Side-chain swaps in an antibody Fv against UPF0102 protein GX421_01690

The antibody covers a patch of the bacterial UPF0102 protein GX421_01690 where the end of a helix, the loop that follows it and neighbouring strands meet. The surface mixes exposed hydrophobic side chains with lysines. All structures and binding effects described here are predicted by computation, and none has been measured experimentally.

Target sequence: MSRSSALGKKGEEMAALLLVSKGFEIICKNYKTKHGEIDIICKKGSNLLFVEVKRRSTNIFGAPLESLPAKRVGRMADAAMMFLSENQEFQESQIQLALVGISNGKTCIVPVDCNI

Starting Fv: VH: EVQLVESGAEVKKPGSSVKVSCKASGGTSSNYEDTWVRQAPGQGLEWVGGFLSLLRMTNYAQKFQGRVTITADESTSTAYMELTSLTSEDTAVYYCARHDQSAEDFSNPWGQGTLVTVSS VL: DIQLTQSPSSLSASVGDRVTITCQASQDILFFLNWYQQKPGKAPNLLIYDATNLQTGVPSRFRGSGSGTDFTFTISSLQPEDIATYYCQQNLVVPYTFGQGTRLEIK

Co-folded model of the target and the binder:
Amino acid sequence: MSRSSALGKKGEEMAALLLVSKGFEIICKNYKTKHGEIDIICKKGSNLLFVEVKRRSTNIFGAPLESLPAKRVGRMADAAMMFLSENQEFQESQIQLALVGISNGKTCIVPVDCNI
Amino acid sequence: EVQLVESGAEVKKPGSSVKVSCKASGGTSSNYEDTWVRQAPGQGLEWVGGFLSLLRMTNYAQKFQGRVTITADESTSTAYMELTSLTSEDTAVYYCARHDQSAEDFSNPWGQGTLVTVSS
Amino acid sequence: DIQLTQSPSSLSASVGDRVTITCQASQDILFFLNWYQQKPGKAPNLLIYDATNLQTGVPSRFRGSGSGTDFTFTISSLQPEDIATYYCQQNLVVPYTFGQGTRLEIK
Repeated sequence: MSRSSALGKKGEEMAALLLVSKGFEIICKNYKTKHGEIDIICKKGSNLLFVEVKRRSTNIFGAPLESLPAKRVGRMADAAMMFLSENQEFQESQIQLALVGISNGKTCIVPVDCNI
Repeated sequence: EVQLVESGAEVKKPGSSVKVSCKASGGTSSNYEDTWVRQAPGQGLEWVGGFLSLLRMTNYAQKFQGRVTITADESTSTAYMELTSLTSEDTAVYYCARHDQSAEDFSNPWGQGTLVTVSS
Repeated sequence: DIQLTQSPSSLSASVGDRVTITCQASQDILFFLNWYQQKPGKAPNLLIYDATNLQTGVPSRFRGSGSGTDFTFTISSLQPEDIATYYCQQNLVVPYTFGQGTRLEIK
């Protein structure tokens, strides 16, 4: 495992803990498809959340997290649709995409802008 | 079911501090969020701060940053909110609430409220 | 801070009426919106969490819907015991702000 991959795993573990602390159940981590991937898939009640984890954001000076590039959002959406096609029990769920940002021990959940 | 009982009403002078306790009874999961909310007479609800037990993380509304401290004593199942440098604008009922984040349900008991009156 | 604006600020309705209250967020909050009921002299009581989920023990006449910035709370058939002030609250971005409240009275 490379050093950068190990740092990514620790960031994903922190994001999962944040989501669990907000009452989410982790369904799957590192869900991959031919056309995209999702870092964390989780649910709470009737809500299903598809999560990208981003580390080393520039919010040390209070700057907000940047949105994901549209191509990255598209790949997330493609993977999310594949997950839903494979998992019929979530067809009635309310679906959302989100970014979990991690910087200097701080965490936040940010909507993914779906302008596509 | 979890029940929350807060400490009694307090009358304080400007410039002093207050520490409100919130004792939980009944089964407590290891994954909960404590919330402190206040309500001035005749006014709406205002979020003061909270504590996430799993992450051991406190968060405060910016207007209280530097004046409020939220702590928990798990050995006595008691949460505390301390507010310093009181002014008359801090006169309010202070509520504690707990969101149990367990998978069985999302119970959300509230304390009965603690009236804090700040008068000259 | 995220501003939540409830509409209307107050209303009067008759028993059996359908009551609708809206909450608009100043930015996208996904589904992270709760609805509370508060009766005079009492602590708030959670009715709906995360926009649409009915809290255990809450009557089925209460319903929430919406996501993003526009949320709706509905009582399908108003009962005398539903007289209260209703608040929305977002819990995505600290501080977890409340709406200004909607006072509901009987005609």

Residues are numbered sequentially along each chain, not by an antibody numbering scheme. At the start, heavy-chain L54 and L55 lie against the target helix around L17, L18, V20 and S21. Light-chain L30, F31, F32 and L92 together cover target F24, N47, Q96, I109 and P111. Heavy-chain E33 forms a salt bridge with target K22, and light-chain D50 forms one with target K44. Each mutant is made from, and compared with, the current lead, which is initially the starting Fv.

1. Heavy-chain L52→T changes a CDR-H2 leucine that only grazes target S21. The mutant is predicted to bind better and becomes the current lead. Threonine also just brushes S21, but the Fv settles differently. Heavy-chain L55 now reaches target M14, heavy-chain M57 reaches target G105, and light-chain F31 reaches target K44. Meanwhile, heavy-chain L54 leaves target L17, and heavy-chain Q101 stops resting against target S21 and K22. The benefit is probably indirect, with the smaller side chain letting its neighbours seat more favorably.

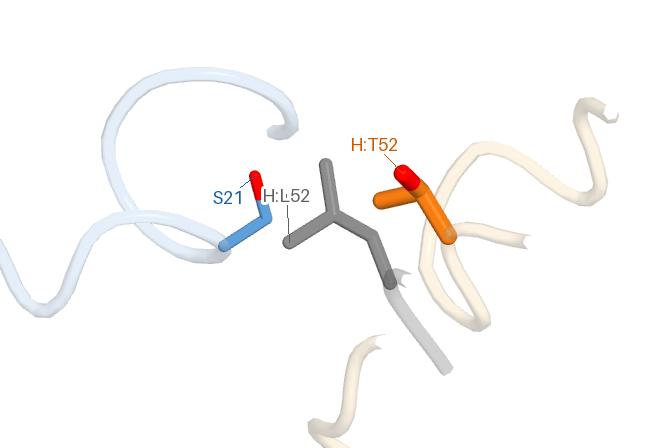
Heavy-chain L52→T beside target S21, with the old side chain in gray, the new one in orange and target residues in blue. Throughout, dashed lines are the polar contacts of just the one model drawn; the description keeps to bonds found in a majority of the models.

2. Light-chain L30→K replaces a CDR-L1 leucine resting against target Q96 and P111. This swap is predicted to weaken binding greatly and is not kept. The mutant cannot be placed on the target with confidence, so its contacts are unknown. A plausible explanation is that leucine covers the nonpolar proline ring well, whereas lysine brings a charge that is costly to shield from water.

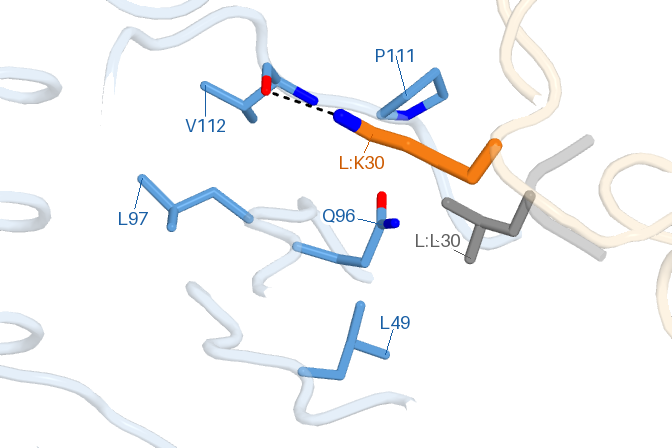
Light-chain L30→K with target L49, Q96, L97, P111 and V112.

3. Light-chain Y96→R alters the CDR-L3 tyrosine that hydrogen-bonds to target K22. The mutant is predicted to bind worse, so tyrosine stays. Arginine puts a positive charge close to that lysine, the Fv moves, and heavy-chain E33 loses its salt bridge to it. Heavy-chain L55 also slides from target M14 and L18 toward S21. Trading a hydrogen bond for charge repulsion is the likely cause.

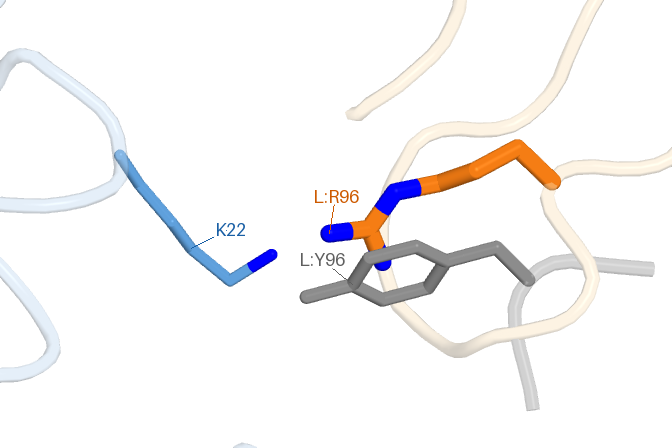
Light-chain Y96→R with target K22.

4. Light-chain F31→L swaps a CDR-L1 ring that spans target F24, K44 and N47. The change is predicted to diminish binding and is dropped. Of these partners, leucine keeps only N47. Although still hydrophobic, it apparently lacks the reach and broad, flat face needed to meet the target's phenylalanine and lysine as well.

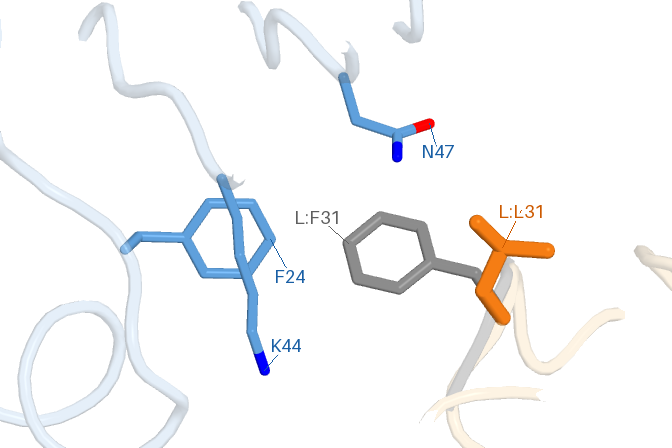
Light-chain F31→L with target F24, K44 and N47.

5. Light-chain V93→P acts on a CDR-L3 valine lying against target strand residues C108 and I109. Binding is predicted to be much worse, and the current lead stands. Proline makes no lasting contact with the target, and the Fv is repositioned. Heavy-chain E33, L55 and M57 lose target K22, M14 and G105, respectively. Proline restricts the backbone and removes its amide hydrogen, which may bend the loop away from the strand.

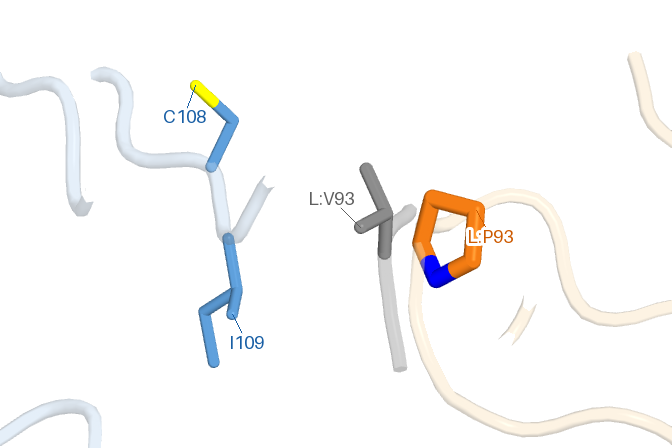
Light-chain V93→P with target C108 and I109.

6. Light-chain F32→W enlarges a CDR-L1 ring that sits against target K22 and F24. The swap is predicted to weaken binding sharply and is set aside. Tryptophan touches the same residues, so the contacts do not explain the loss. The larger indole may simply fit poorly in a space that suits a phenyl ring.

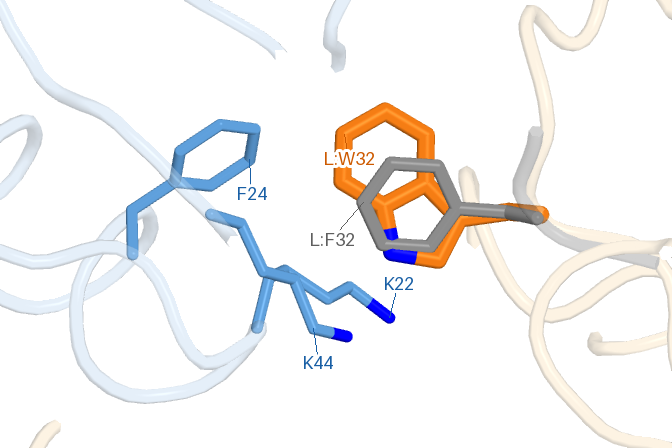
Light-chain F32→W with target K22, F24 and K44.

7. Light-chain L92→W replaces a CDR-L3 leucine in contact with target I109. This mutant is predicted to bind far worse, and leucine is retained. Tryptophan keeps I109, leans against target K22 and hydrogen-bonds to it through its own backbone, while the salt bridge from heavy-chain E33 to that lysine disappears. The added bulk may crowd the lysine's surroundings, at a cost that the new contacts do not repay.

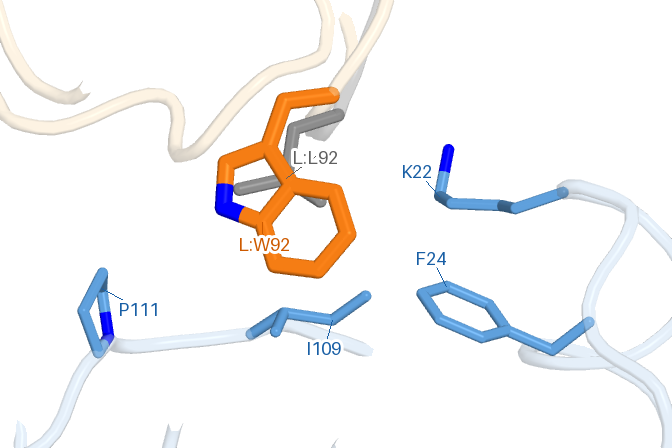
Light-chain L92→W with target K22, F24, I109 and P111.

8. Heavy-chain Q101→I changes a CDR-H3 glutamine lying against target G23. Predicted binding is essentially unchanged, and the swap is not adopted. Isoleucine only skims target S21, K22 and G23. This turn at the end of the helix seems to offer a branched hydrophobic side chain little to grip, and the glutamine appears to contribute little.

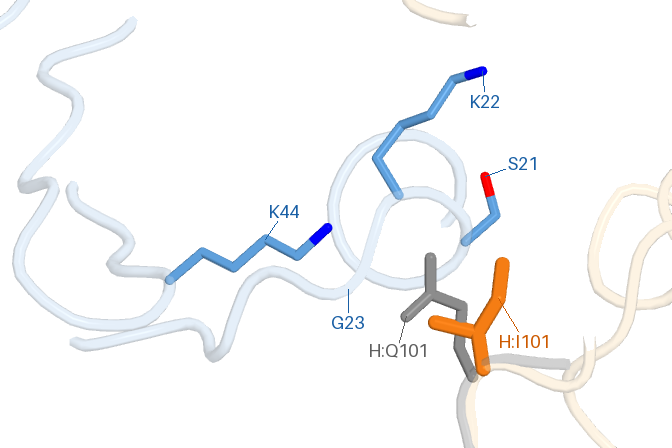
Heavy-chain Q101→I with target S21, K22, G23 and K44.

9. Light-chain D50→W replaces the CDR-L2 aspartate that forms a salt bridge with target K44. It is predicted to diminish binding severely and is not carried forward. Tryptophan lies against target K22 and K44 but cannot balance their charge. The Fv is displaced, with heavy-chain E33 parting from target K22 and heavy-chain L55 from target M14. Both the lost charge pair and the extra bulk probably contribute, and this mutant cannot separate them.

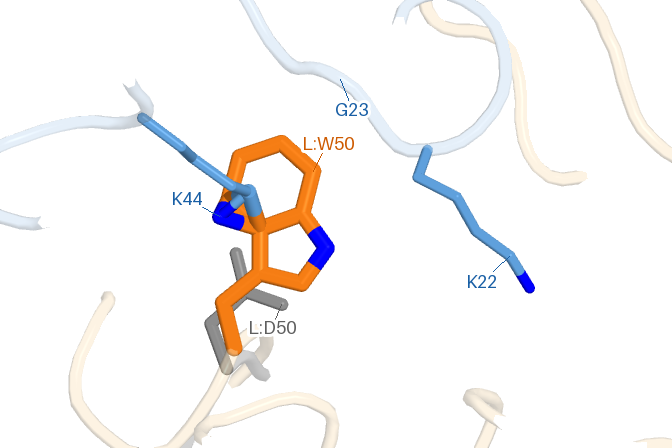
Light-chain D50→W with target K22, G23 and K44.

10. Light-chain V93→N returns to the valine beside target C108 and I109. The swap is predicted to strengthen binding, and this mutant, which also carries heavy-chain T52, becomes the current lead. Asparagine keeps both contacts and adds a hydrogen bond to the backbone of target I109. A small amide probably suits this strand because it can pair with an available backbone group while staying in the close contact that proline lost. The salt bridge from heavy-chain E33 to target K22 is lost here too, so its loss need not explain the earlier setbacks.

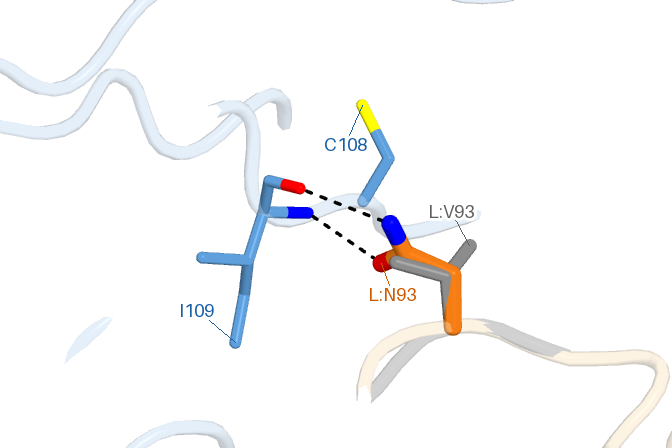
Light-chain V93→N with target C108 and I109.

11. Heavy-chain M57→E alters a CDR-H2 methionine that runs along target G105, K106 and T107. The mutant is predicted to bind about as well as the current lead, which is kept. Glutamate stays against K106 and hydrogen-bonds to the backbone of T107, but forms no salt bridge. It gives up G105, and heavy-chain L55 loses target M14. The polar gain and the reduced packing may roughly cancel.

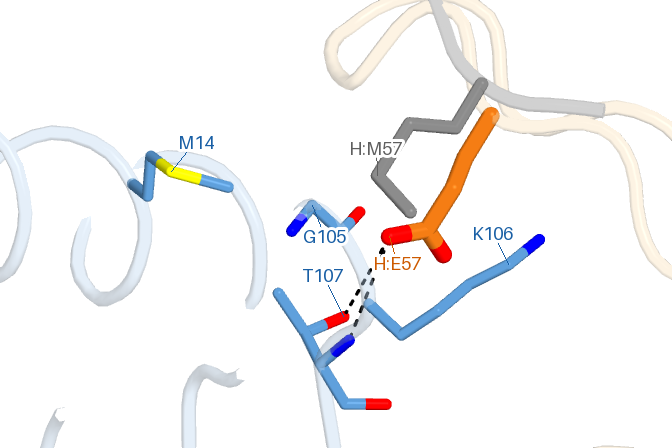
Heavy-chain M57→E with target M14, G105, K106 and T107.

12. Heavy-chain Q101→Y revisits the glutamine, which in the current lead touches target G23 and hydrogen-bonds to the backbone of target K22. No appreciable change in binding is predicted, and glutamine remains. Tyrosine spreads across target S21, K22, G23 and K44, and hydrogen-bonds to K44 in place of the K22 backbone. Together with the isoleucine result, this suggests a tolerant position where wider contact brings little reward.

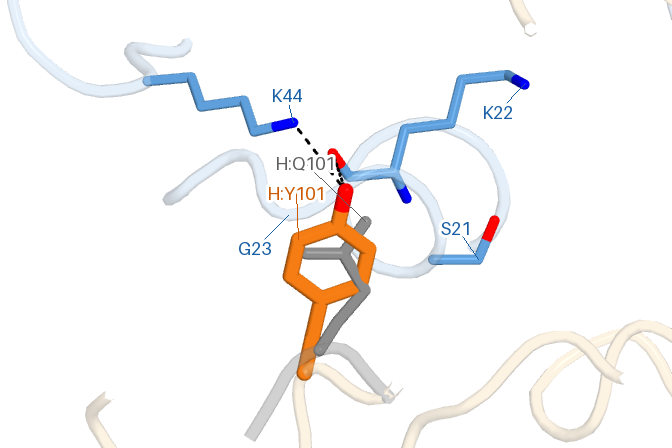
Heavy-chain Q101→Y with target S21, K22, G23 and K44.

13. Heavy-chain L55→I moves the branch point of a CDR-H2 side chain nestled against target M14, L17 and L18. The predicted effect on binding is neutral, so the current lead is unchanged. Isoleucine covers the same helix residues, although heavy-chain Q101 slips away from target G23. This hydrophobic face of the helix evidently accepts either shape.

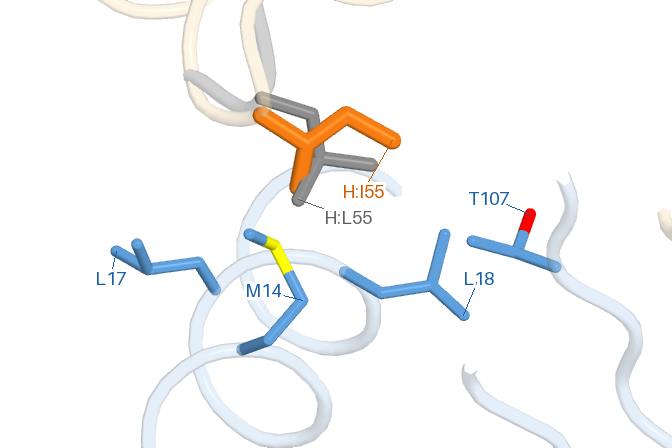
Heavy-chain L55→I with target M14, L17, L18 and T107.

14. Light-chain N91→D adds a negative charge at a CDR-L3 residue whose backbone hydrogen-bonds to target K22. Predicted binding stays about level, and the swap is left out. Aspartate keeps that bond and gains no salt bridge. Because the interaction uses the main chain, a side chain of similar size probably makes little difference.

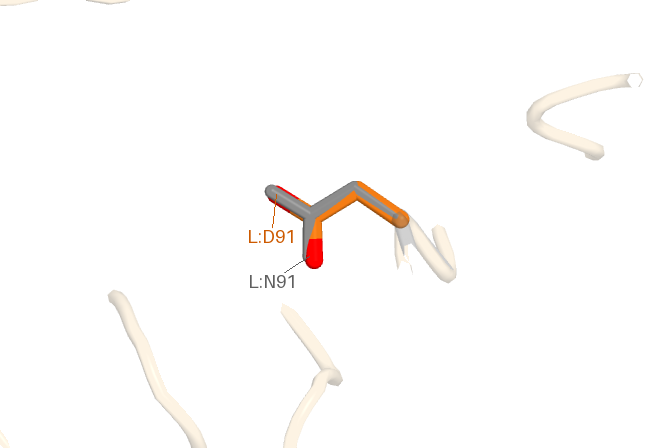
Close-up of light-chain N91→D, with no target residue near enough to be drawn.

15. Heavy-chain L54→V shortens a CDR-H2 leucine resting on target V20 and S21. The mutant is predicted to bind much as before and is not taken further. Valine touches target L17 instead, and heavy-chain M57 loses target K106. One small contact on the helix appears to substitute for another.

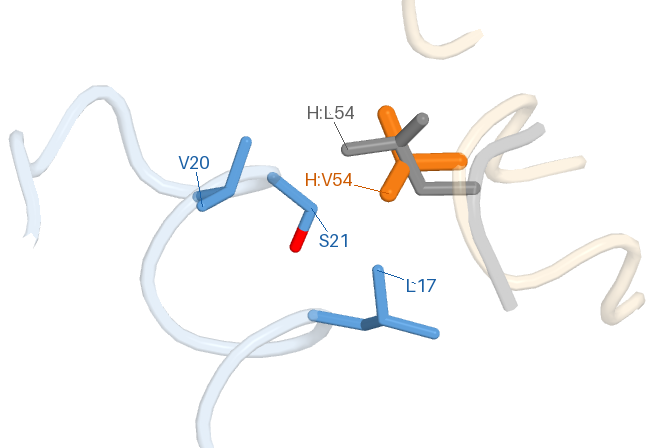
Heavy-chain L54→V with target L17, V20 and S21.

16. Heavy-chain S53→H enlarges a CDR-H2 serine that has no persistent contact with the target. It is predicted neither to boost nor to diminish binding appreciably, and serine stays. Histidine does not engage the target either, which probably explains the indifference. Elsewhere, heavy-chain Q101 gains packing with target K22 and a hydrogen bond to target K44, while heavy-chain L55 loses target M14.

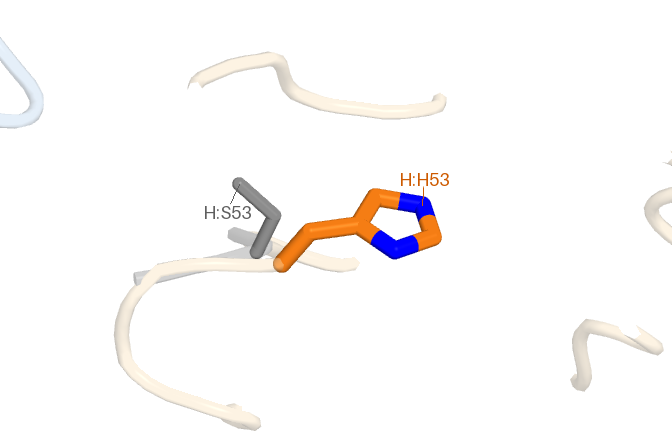
Close-up of heavy-chain S53→H, with no target residue near enough to be drawn.

The best design overall is mutant 10, carrying heavy-chain L52→T + light-chain V93→N. It is predicted to bind far better than the starting Fv, and its interface is modelled with confidence.

Final Fv: VH: EVQLVESGAEVKKPGSSVKVSCKASGGTSSNYEDTWVRQAPGQGLEWVGGFTSLLRMTNYAQKFQGRVTITADESTSTAYMELTSLTSEDTAVYYCARHDQSAEDFSNPWGQGTLVTVSS VL: DIQLTQSPSSLSASVGDRVTITCQASQDILFFLNWYQQKPGKAPNLLIYDATNLQTGVPSRFRGSGSGTDFTFTISSLQPEDIATYYCQQNLNVPYTFGQGTRLEIK

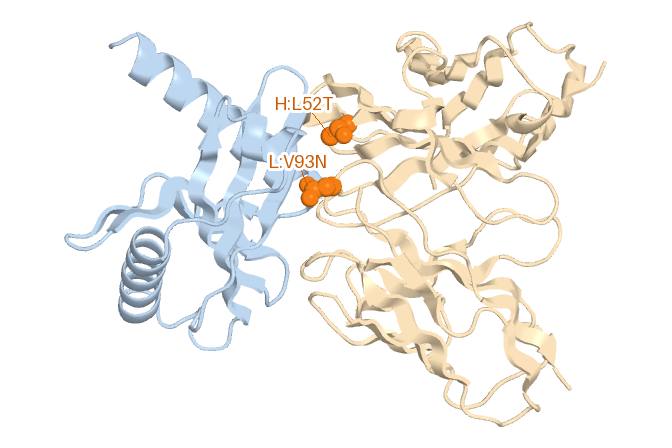
The whole final complex, with the target in pale blue, the Fv in pale orange and the side chains that differ from the start as orange spheres.

On this target, the predictions favor a closely fitted light-chain surface. They prefer leucine at light-chain 30 against target Q96 and P111, phenylalanines at light-chain 31 and 32 around target F24, and leucine at light-chain 92 against target I109. The target's lysines are best met by light-chain D50, which pairs with K44, and by light-chain Y96 and the backbone of light-chain 91 and 92, which hydrogen-bond to K22. At light-chain 93, the favored side chain is a small amide able to bond to the backbone of target I109.

The heavy-chain positions tested are more forgiving. The predictions favor threonine over leucine at 52, and accept leucine or valine at 54 and leucine or isoleucine at 55 against the target helix. The swaps tried at heavy-chain 53, 57 and 101 make little difference. In the light chain, the predictions argue against positive charge at 30 or 96, proline at 93, a smaller aliphatic residue at 31, and tryptophan at 32, 50 or 92, even where it appears to touch more of the target.